Designing a nanobody against prefoldin subunit 1

The target is prefoldin subunit 1 from Lipomycetaceae: MSIPPEALQKVLQEIEMRVMQAQLELTSVRQQMAQKQRDIRLTDLTMKELKDIPPSVGVWEGVGKMFLNVPITAHIARLEKEKSETEDQLAALTKKLNYLETTYKNAKRNIDDILGRSQ

The starting nanobody, numbered sequentially rather than by an antibody scheme, is: QVQLQESGGGLVQAGGSLRLSCAASGQTSSIVLTGWFRQAPGKEREFVALILRSGGVTYYADSVQGRFTISRDNAETTVYLQMNSLKPEDTAVYYCAAPSRGVSLYDSSNQYWGQGTQVTVSS

Modelled complex:
């Protein structure tokens, strides 16, 4: 006696659903990675332009509670921190991408195995 | 050739649990899935559960859904069937089976079978 054909049909339907879900997640992850890469590039350009500002530029002194003067060096340091955080997020997305690509490949292999196309 | 050996059967009270093992040896790289089947006295052998080699996709017969869990070890040579909330109607000889590589599973094909392990559930 062999495995029931209706069981194989239901397994194939589940695998097809997993493939579809993985494709949707892959598209989303790739879009997020592209945005993070653009953010890093823009931050780099901004920091490069700020480093061209002469150090002789005036310094604002805080009077009362309306605002606080911020040195250009502190602003650059904040941008470097923001870049580092974005790079960490990109690394996490890369791990998720690898996981999803492996999931997709495994699902395709299972379809081939069920249909007898694994040689 | 592939050889399959079941183990872990025994006598257990209703509501209890057992874990069956199916150890594979030989040309195990040719195994594309492993299935569990059972045969009660005077009845035909019936499908219980399957697990695919890749990705851990599983499927269960309606009579065991939610009570049985099929799994395999990291080396992918041993497949387990965890049986919980056992009922007297689960009493049967349990077999593991693996179909030959490269043959469509929709077509009838030769399968490798174990010798079986007895599970007896008393009321």
């Amino acid at each position: 006696m062999s495995i029931p054909p209706e069981a194989l049909q239901k397994v194939l339907q589940e695998i097809e659903m997993r493939v579809m879900q993985a494709q949707l997640e892959l598209t989303s992850v790739r879009q997020q990675m592209a945005q993070k890469q653009r953010d890093i590039r823009l931050t780099d350009l901004t920091m490069k332009e700020l480093k061209d500002i002469p150090p002789s530029v005036g310094v604002w002194e805080g009077v009362g509670k309306m605002f606080l003067n911020v040195p250009i060096t502190a602003h650059i340091a904040r941008l470097e921190k923001e870049k580092s955080e974005t790079e960490d997020q990109l690394a996490a997305l890369t791990k998720k991408l690898n996981y999803l690509e492996t999931t997709y490949k495994n699902a395709k292999r299972n379809i081939d195995d069920i249909l007898g196309r694994s040689q | 050739q592939v050889q399959l050996q079941e183990s872990g059967g025994g006598l257990v009270q209703a509501g209890g649990s057992l874990r069956l093992s199916c150890a594979a040896s030989g040309q195990t790289s040719s195994i594309v899935l492993t299935g569990w089947f059972r045969q009660a006295p005077g009845k035909e052998r019936e499908f219980v559960a399957l697990i695919l080699r890749s990705g851990g996709v599983t499927y269960y017969a309606d009579s065991v859904q939610g009570r049985f869990t099929i799994s395999r070890d990291n080396a992918e040579t041993t497949v387990y069937l965890q049986m919980n909330s056992l009922k007297p109607e689960d009493t049967a000889v349990y077999y593991c089976a693996a179909p030959s590589r490269g043959v469509s599973l929709y077509d009838s094909s030769n399968q490798y079978w174990g010798q079986g392990t007895q599970v007896t559930v008393s009321s």

All structures and binding outcomes here are computed, not measured.

If I introduce Leu52Val + Tyr59Asp into the binder's CDR2, does predicted binding go down?

Result: Yes, it drops. Both side chains shrink and one gains a negative charge, but neither this candidate nor the start has a reliable pose, so contacts cannot explain the drop. The start remains the parent sequence.

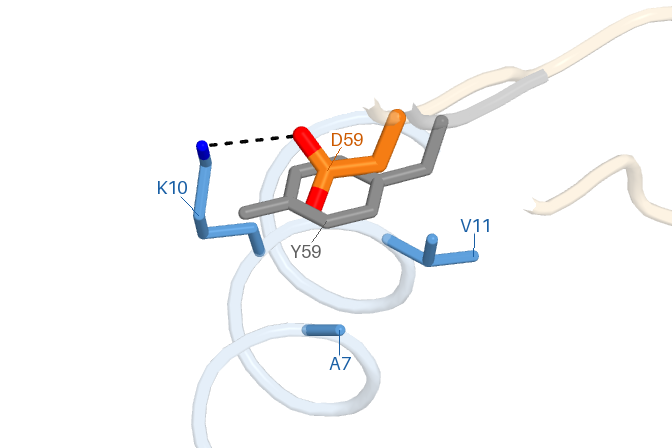
Tyr59Asp near target Ala7, Lys10 and Val11, with the old side chain gray, the new one orange and target residues blue. Here and below, any dashes link polar atoms that lie close in one sampled model; only those that persist from model to model count as bonds in the text.

Hypothetically, would Leu52Phe + Val103Ala, in CDR2 and CDR3, make this binder worse or better?

Result: Far better, the prediction says. A credible pose emerges, with Phe52 against target Val11, Ile15, Asn110 and Ile114, while Ala103 only grazes target Asp113 and Gly116. An aromatic ring plausibly suits this largely hydrophobic patch between helices, though the candidate cannot separate the two swaps. Both enter the parent sequence.

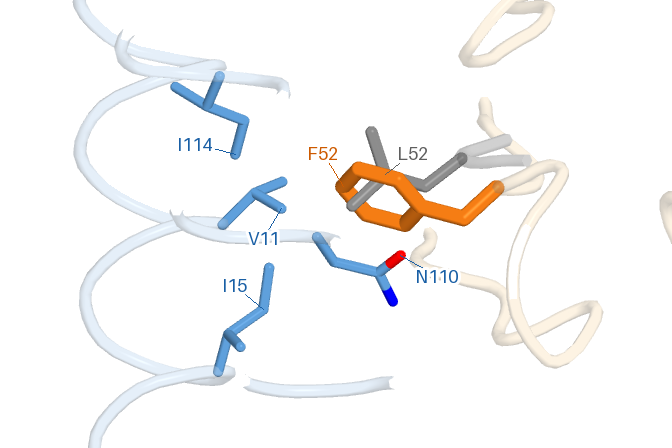
Leu52Phe with target Val11, Ile15, Asn110 and Ile114.

Could you say whether Tyr59Asn, in CDR2, is a favourable change?

Result: No, it is predicted to be strongly unfavourable. Tyr59 lies along target Val11, Glu14 and Ile15, whereas Asn59 touches Ala7 and Val11, and framework contacts with the target's N-terminus shift. The short polar amide probably cannot cover the helix as the ring does. Tyr59 stays.

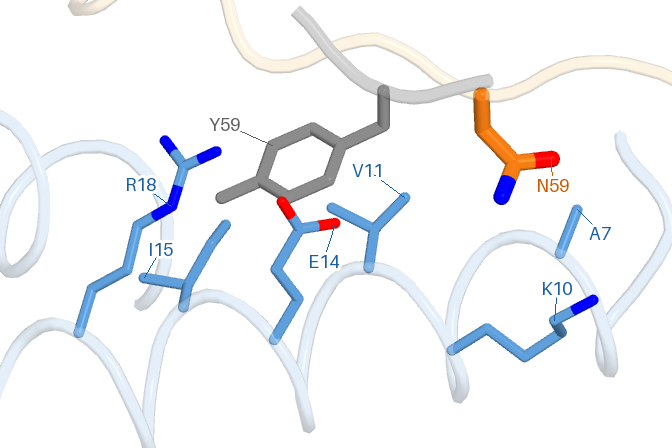
Tyr59Asn with target Ala7, Lys10, Val11, Glu14, Ile15 and Arg18.

Might Ser54Phe + Tyr59Ile, both in CDR2, make this a weaker binder?

Result: Yes, a much weaker one in the prediction. The parent sequence rests Ser54 on target Arg109 and Tyr59 on Val11, Glu14 and Ile15, but the candidate has no dependable pose. Added bulk at 54, the missing ring at 59, or both could be responsible. Neither swap is kept.

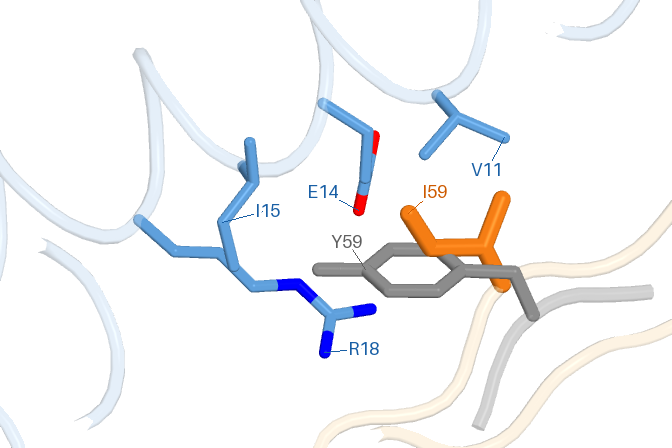
Tyr59Ile with target Val11, Glu14, Ile15 and Arg18.

With Ser104Thr, in CDR3, is binding tightened or loosened?

Result: Loosened, by the look of the model. Ser104 brushes target Ile114, Leu115 and Gly116, while Thr104 hydrogen-bonds to the Ile114 backbone and packs against Leu115. These apparent gains do not explain the decline, and serine stays.

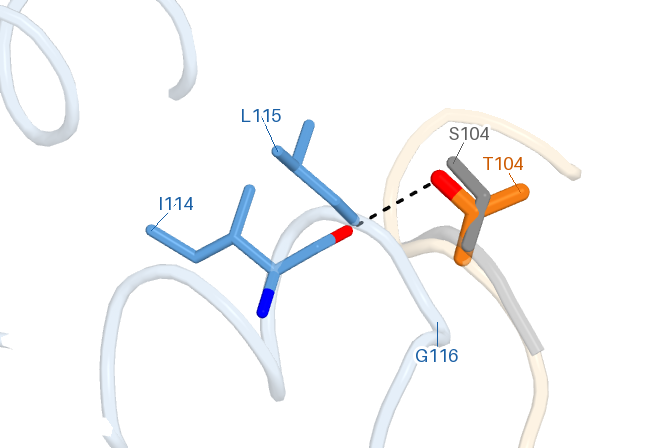
Ser104Thr with target Ile114, Leu115 and Gly116.

If I introduce Tyr106Leu into CDR3, does binding go down?

Result: Yes, it is expected to drop. Tyr106 sits against target Pro5 and Leu8 and hydrogen-bonds to Gln9. Leu106 retains only Leu8, and binder Tyr95 loses target Met1. Leucine is hydrophobic, but the tyrosine's reach and hydroxyl seem to matter too, so the swap is dropped.

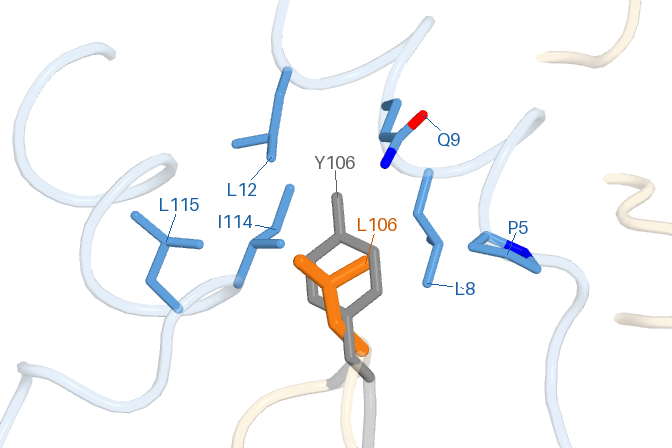
Tyr106Leu with target Pro5, Leu8, Gln9, Leu12, Ile114 and Leu115.

Would Val57His, in CDR2, make this binder worse or better?

Result: Better, as modelled. Val57 hardly reaches target Asn110, whereas His57 hydrogen-bonds to it and packs against Thr103, Asn106 and Ala107. Binder Tyr59 also picks up target Arg18. A larger, polar ring appears to suit this fairly polar stretch of helix. His57 joins the parent sequence.

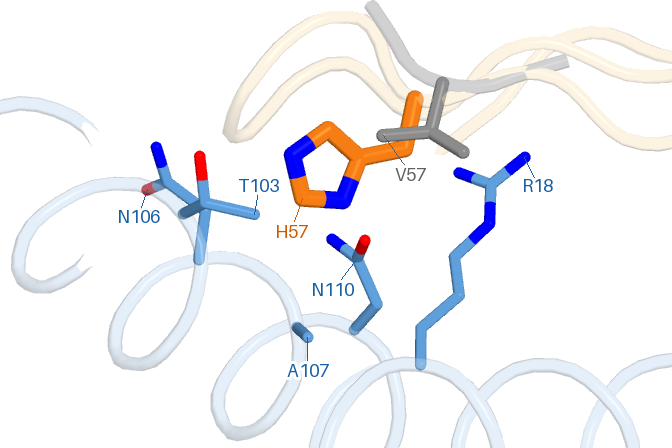
Val57His with target Arg18, Thr103, Asn106, Ala107 and Asn110.

Could you say whether Ser100Arg + Ser104Leu, both in CDR3, is a favourable change?

Result: No, the prediction is strongly unfavourable. Ser100 has no lasting contact and Ser104 only skims target residues 114 to 116, yet enlarging both leaves no trustworthy pose. The loop's shape may be disturbed, though neither swap can be singled out. Both are discarded.

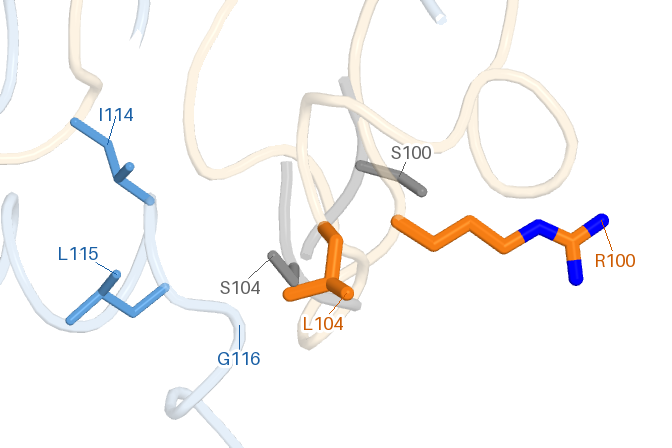
Ser104Leu and Ser100Arg, with target Ile114, Leu115 and Gly116.

I wonder whether Ser29Phe + Pro99Ala, in CDR1 and CDR3, makes this a weaker binder?

Result: Not weaker, just about equivalent in predicted binding. Neither residue at 29 engages the target, and Ala99 gives up the proline's contact with target Ile3. Binder Ser54 gains target Asn106, while His57 loses its hydrogen bond to Asn110 and Tyr106 loses Leu12. These losses seem affordable or offset. The parent sequence is unchanged.

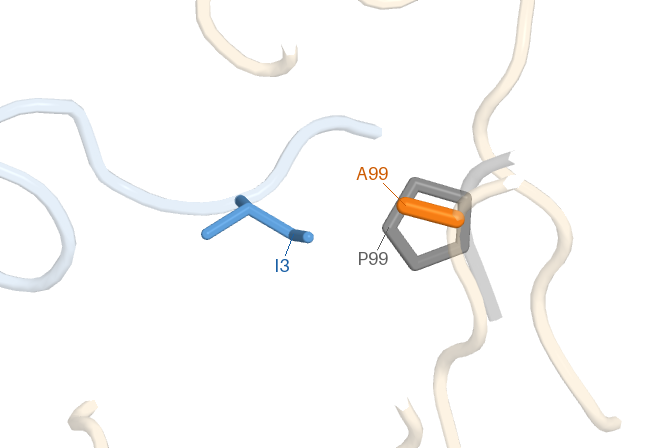
Pro99Ala with target Ile3.

With Asp107Ser, in CDR3, is binding tightened or loosened?

Result: Loosened, according to the calculation. Neither residue holds a contact with the target. Elsewhere, binder Leu33 gains target Asp113, Arg101 hydrogen-bonds to the Gln119 backbone, and Tyr106 gains Leu115. The contacts leave the decline unexplained, although the aspartate might support the loop. Asp107 stays.

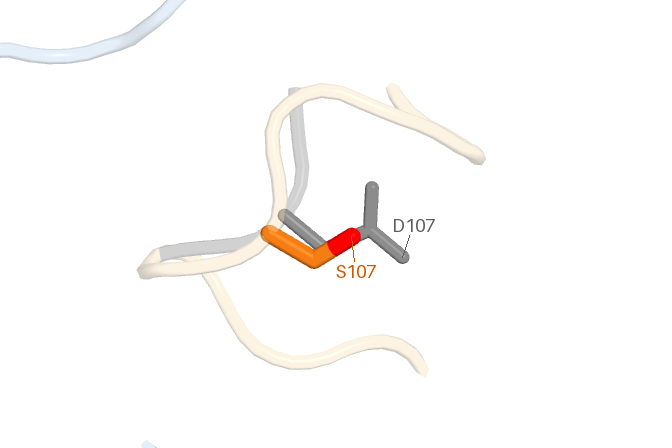
Asp107Ser, with no target residue near enough to be drawn.

If I introduce Phe52Thr into CDR2, does binding go down?

Result: Yes, predicted binding drops sharply. Phe52 bridges target Val11 and Ile15 on one helix and Asn110 and Ile114 on another, and with threonine no convincing pose remains. A small, partly polar side chain presumably cannot fill that space. This lone swap shows that the modelled interface depends on Phe52, which stays.

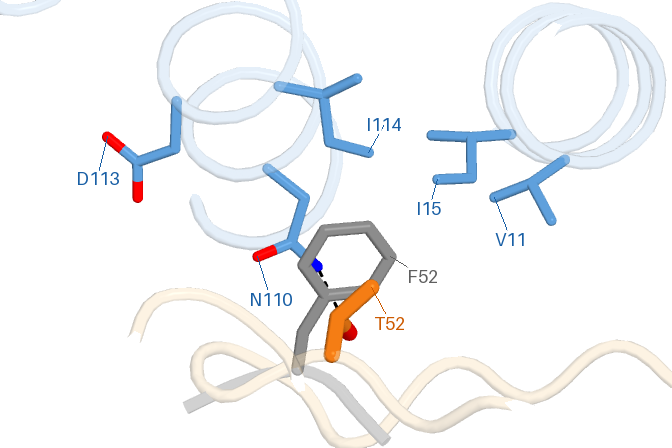
Phe52Thr with target Val11, Ile15, Asn110, Asp113 and Ile114.

Would Ser104Leu by itself make this binder worse or better?

Result: Worse, in the prediction. Leu104 packs against target Ile114, which serine only brushes. Binder Arg101 gains a salt bridge to target Asp113, and Gln111 reaches Ser2. However, binder Leu105 loses its backbone hydrogen bond with target Ile114, His57 loses its bond to Asn110, and Tyr106 leaves Leu8. Since threonine also fares worse, this CDR3 position seems to prefer a small residue. The swap is dropped, though it costs less than it does alongside Ser100Arg.

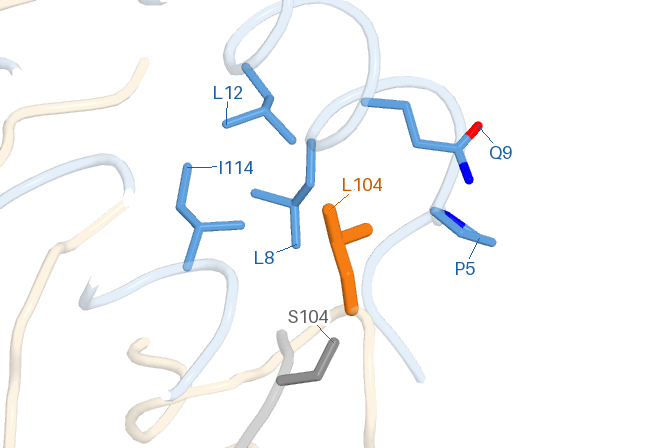
Ser104Leu, with the old binder laid onto the new pose, and target Pro5, Leu8, Gln9, Leu12 and Ile114.

Could you say whether Leu105Ile, in CDR3, is a favourable change?

Result: No, it is computed to be unfavourable. Both isomers touch target Leu8 and Ile114 and form the backbone hydrogen bond with Ile114. Binder Leu33 gains target Asp113 and Ile114, Ser104 gains Leu115, and Tyr106 loses Leu12. The contacts offer no clear cause, but branching nearer the backbone may fit less well. Leu105 stays.

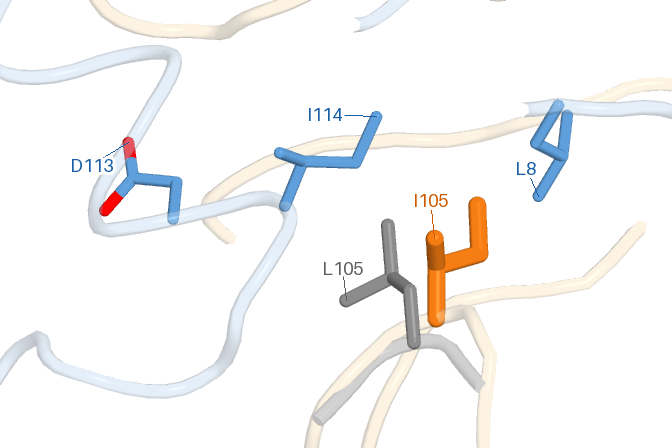
Leu105Ile with target Leu8, Asp113 and Ile114.

Might Tyr59Leu + Tyr106Ser, in CDR2 and CDR3, make this a weaker binder?

Result: Yes, far weaker as predicted. Tyr59 covers target Val11, Glu14, Ile15 and Arg18, hydrogen-bonding to Arg18, while Tyr106 covers Pro5, Leu8 and Leu12 and hydrogen-bonds to Gln9. Without them the binder cannot be placed reliably. Each position has already suffered from a single swap, so both probably contribute. The tyrosines stay.

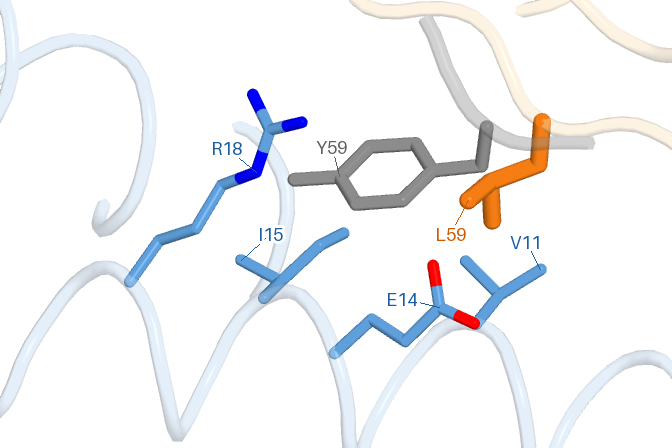
Tyr59Leu with target Val11, Glu14, Ile15 and Arg18.

With Pro99Ala + Ser100Arg, both in CDR3, is binding tightened or loosened?

Result: Seemingly neither, in the model. Ala99 again loses target Ile3, and Arg100, like serine, finds no stable partner. Binder Ser54 gains target Asn106, and His57 loses its hydrogen bond to Asn110. Arginine thus appears tolerable at 100 in this setting, but the parent sequence stands.

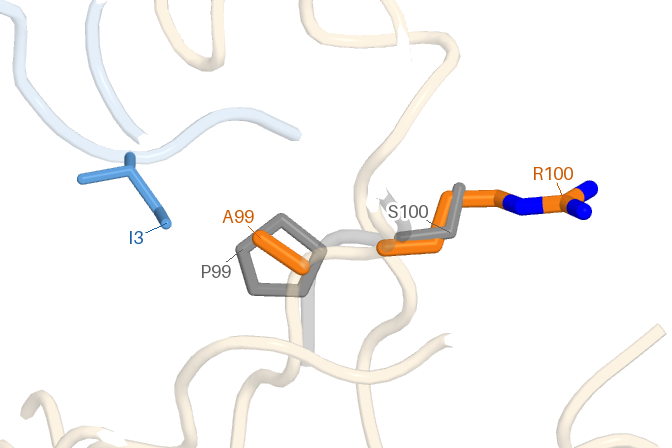
Pro99Ala and Ser100Arg, with target Ile3.

The best design overall carries Leu52Phe + Val57His + Val103Ala: QVQLQESGGGLVQAGGSLRLSCAASGQTSSIVLTGWFRQAPGKEREFVALIFRSGGHTYYADSVQGRFTISRDNAETTVYLQMNSLKPEDTAVYYCAAPSRGASLYDSSNQYWGQGTQVTVSS

Its predicted binding is far better than that of the start, with moderate confidence in the interface.

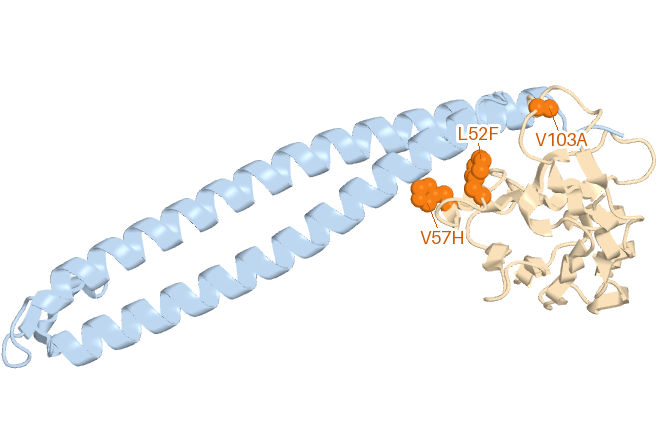
The whole final complex, with the target pale blue, the binder pale orange and side chains that differ from the start as orange spheres.

For this target, the predictions favour rings in the binder's CDR2: phenylalanine at 52 between target Val11, Ile15 and Ile114, tyrosine at 59 along Val11 to Arg18, and histidine at 57 beside Asn106 and Asn110. His57 may help largely through packing, since some candidates lose its hydrogen bond at no net cost. In CDR3 they favour leucine at 105, against target Leu8 and Ile114, and tyrosine at 106, reaching Pro5, Leu8, Gln9 and Leu12. Binder framework residues Phe37, Arg45 and Trp113 hold the target's N-terminus in the model but are untested.

The predictions argue against shrinking the aromatics at 52, 59 and 106, enlarging Ser104, or swapping Leu105 for isoleucine or Asp107 for serine. Positions 29, 99 and 100 look more forgiving, though they are only tested in pairs, and extra contacts alone do not ensure better predicted binding.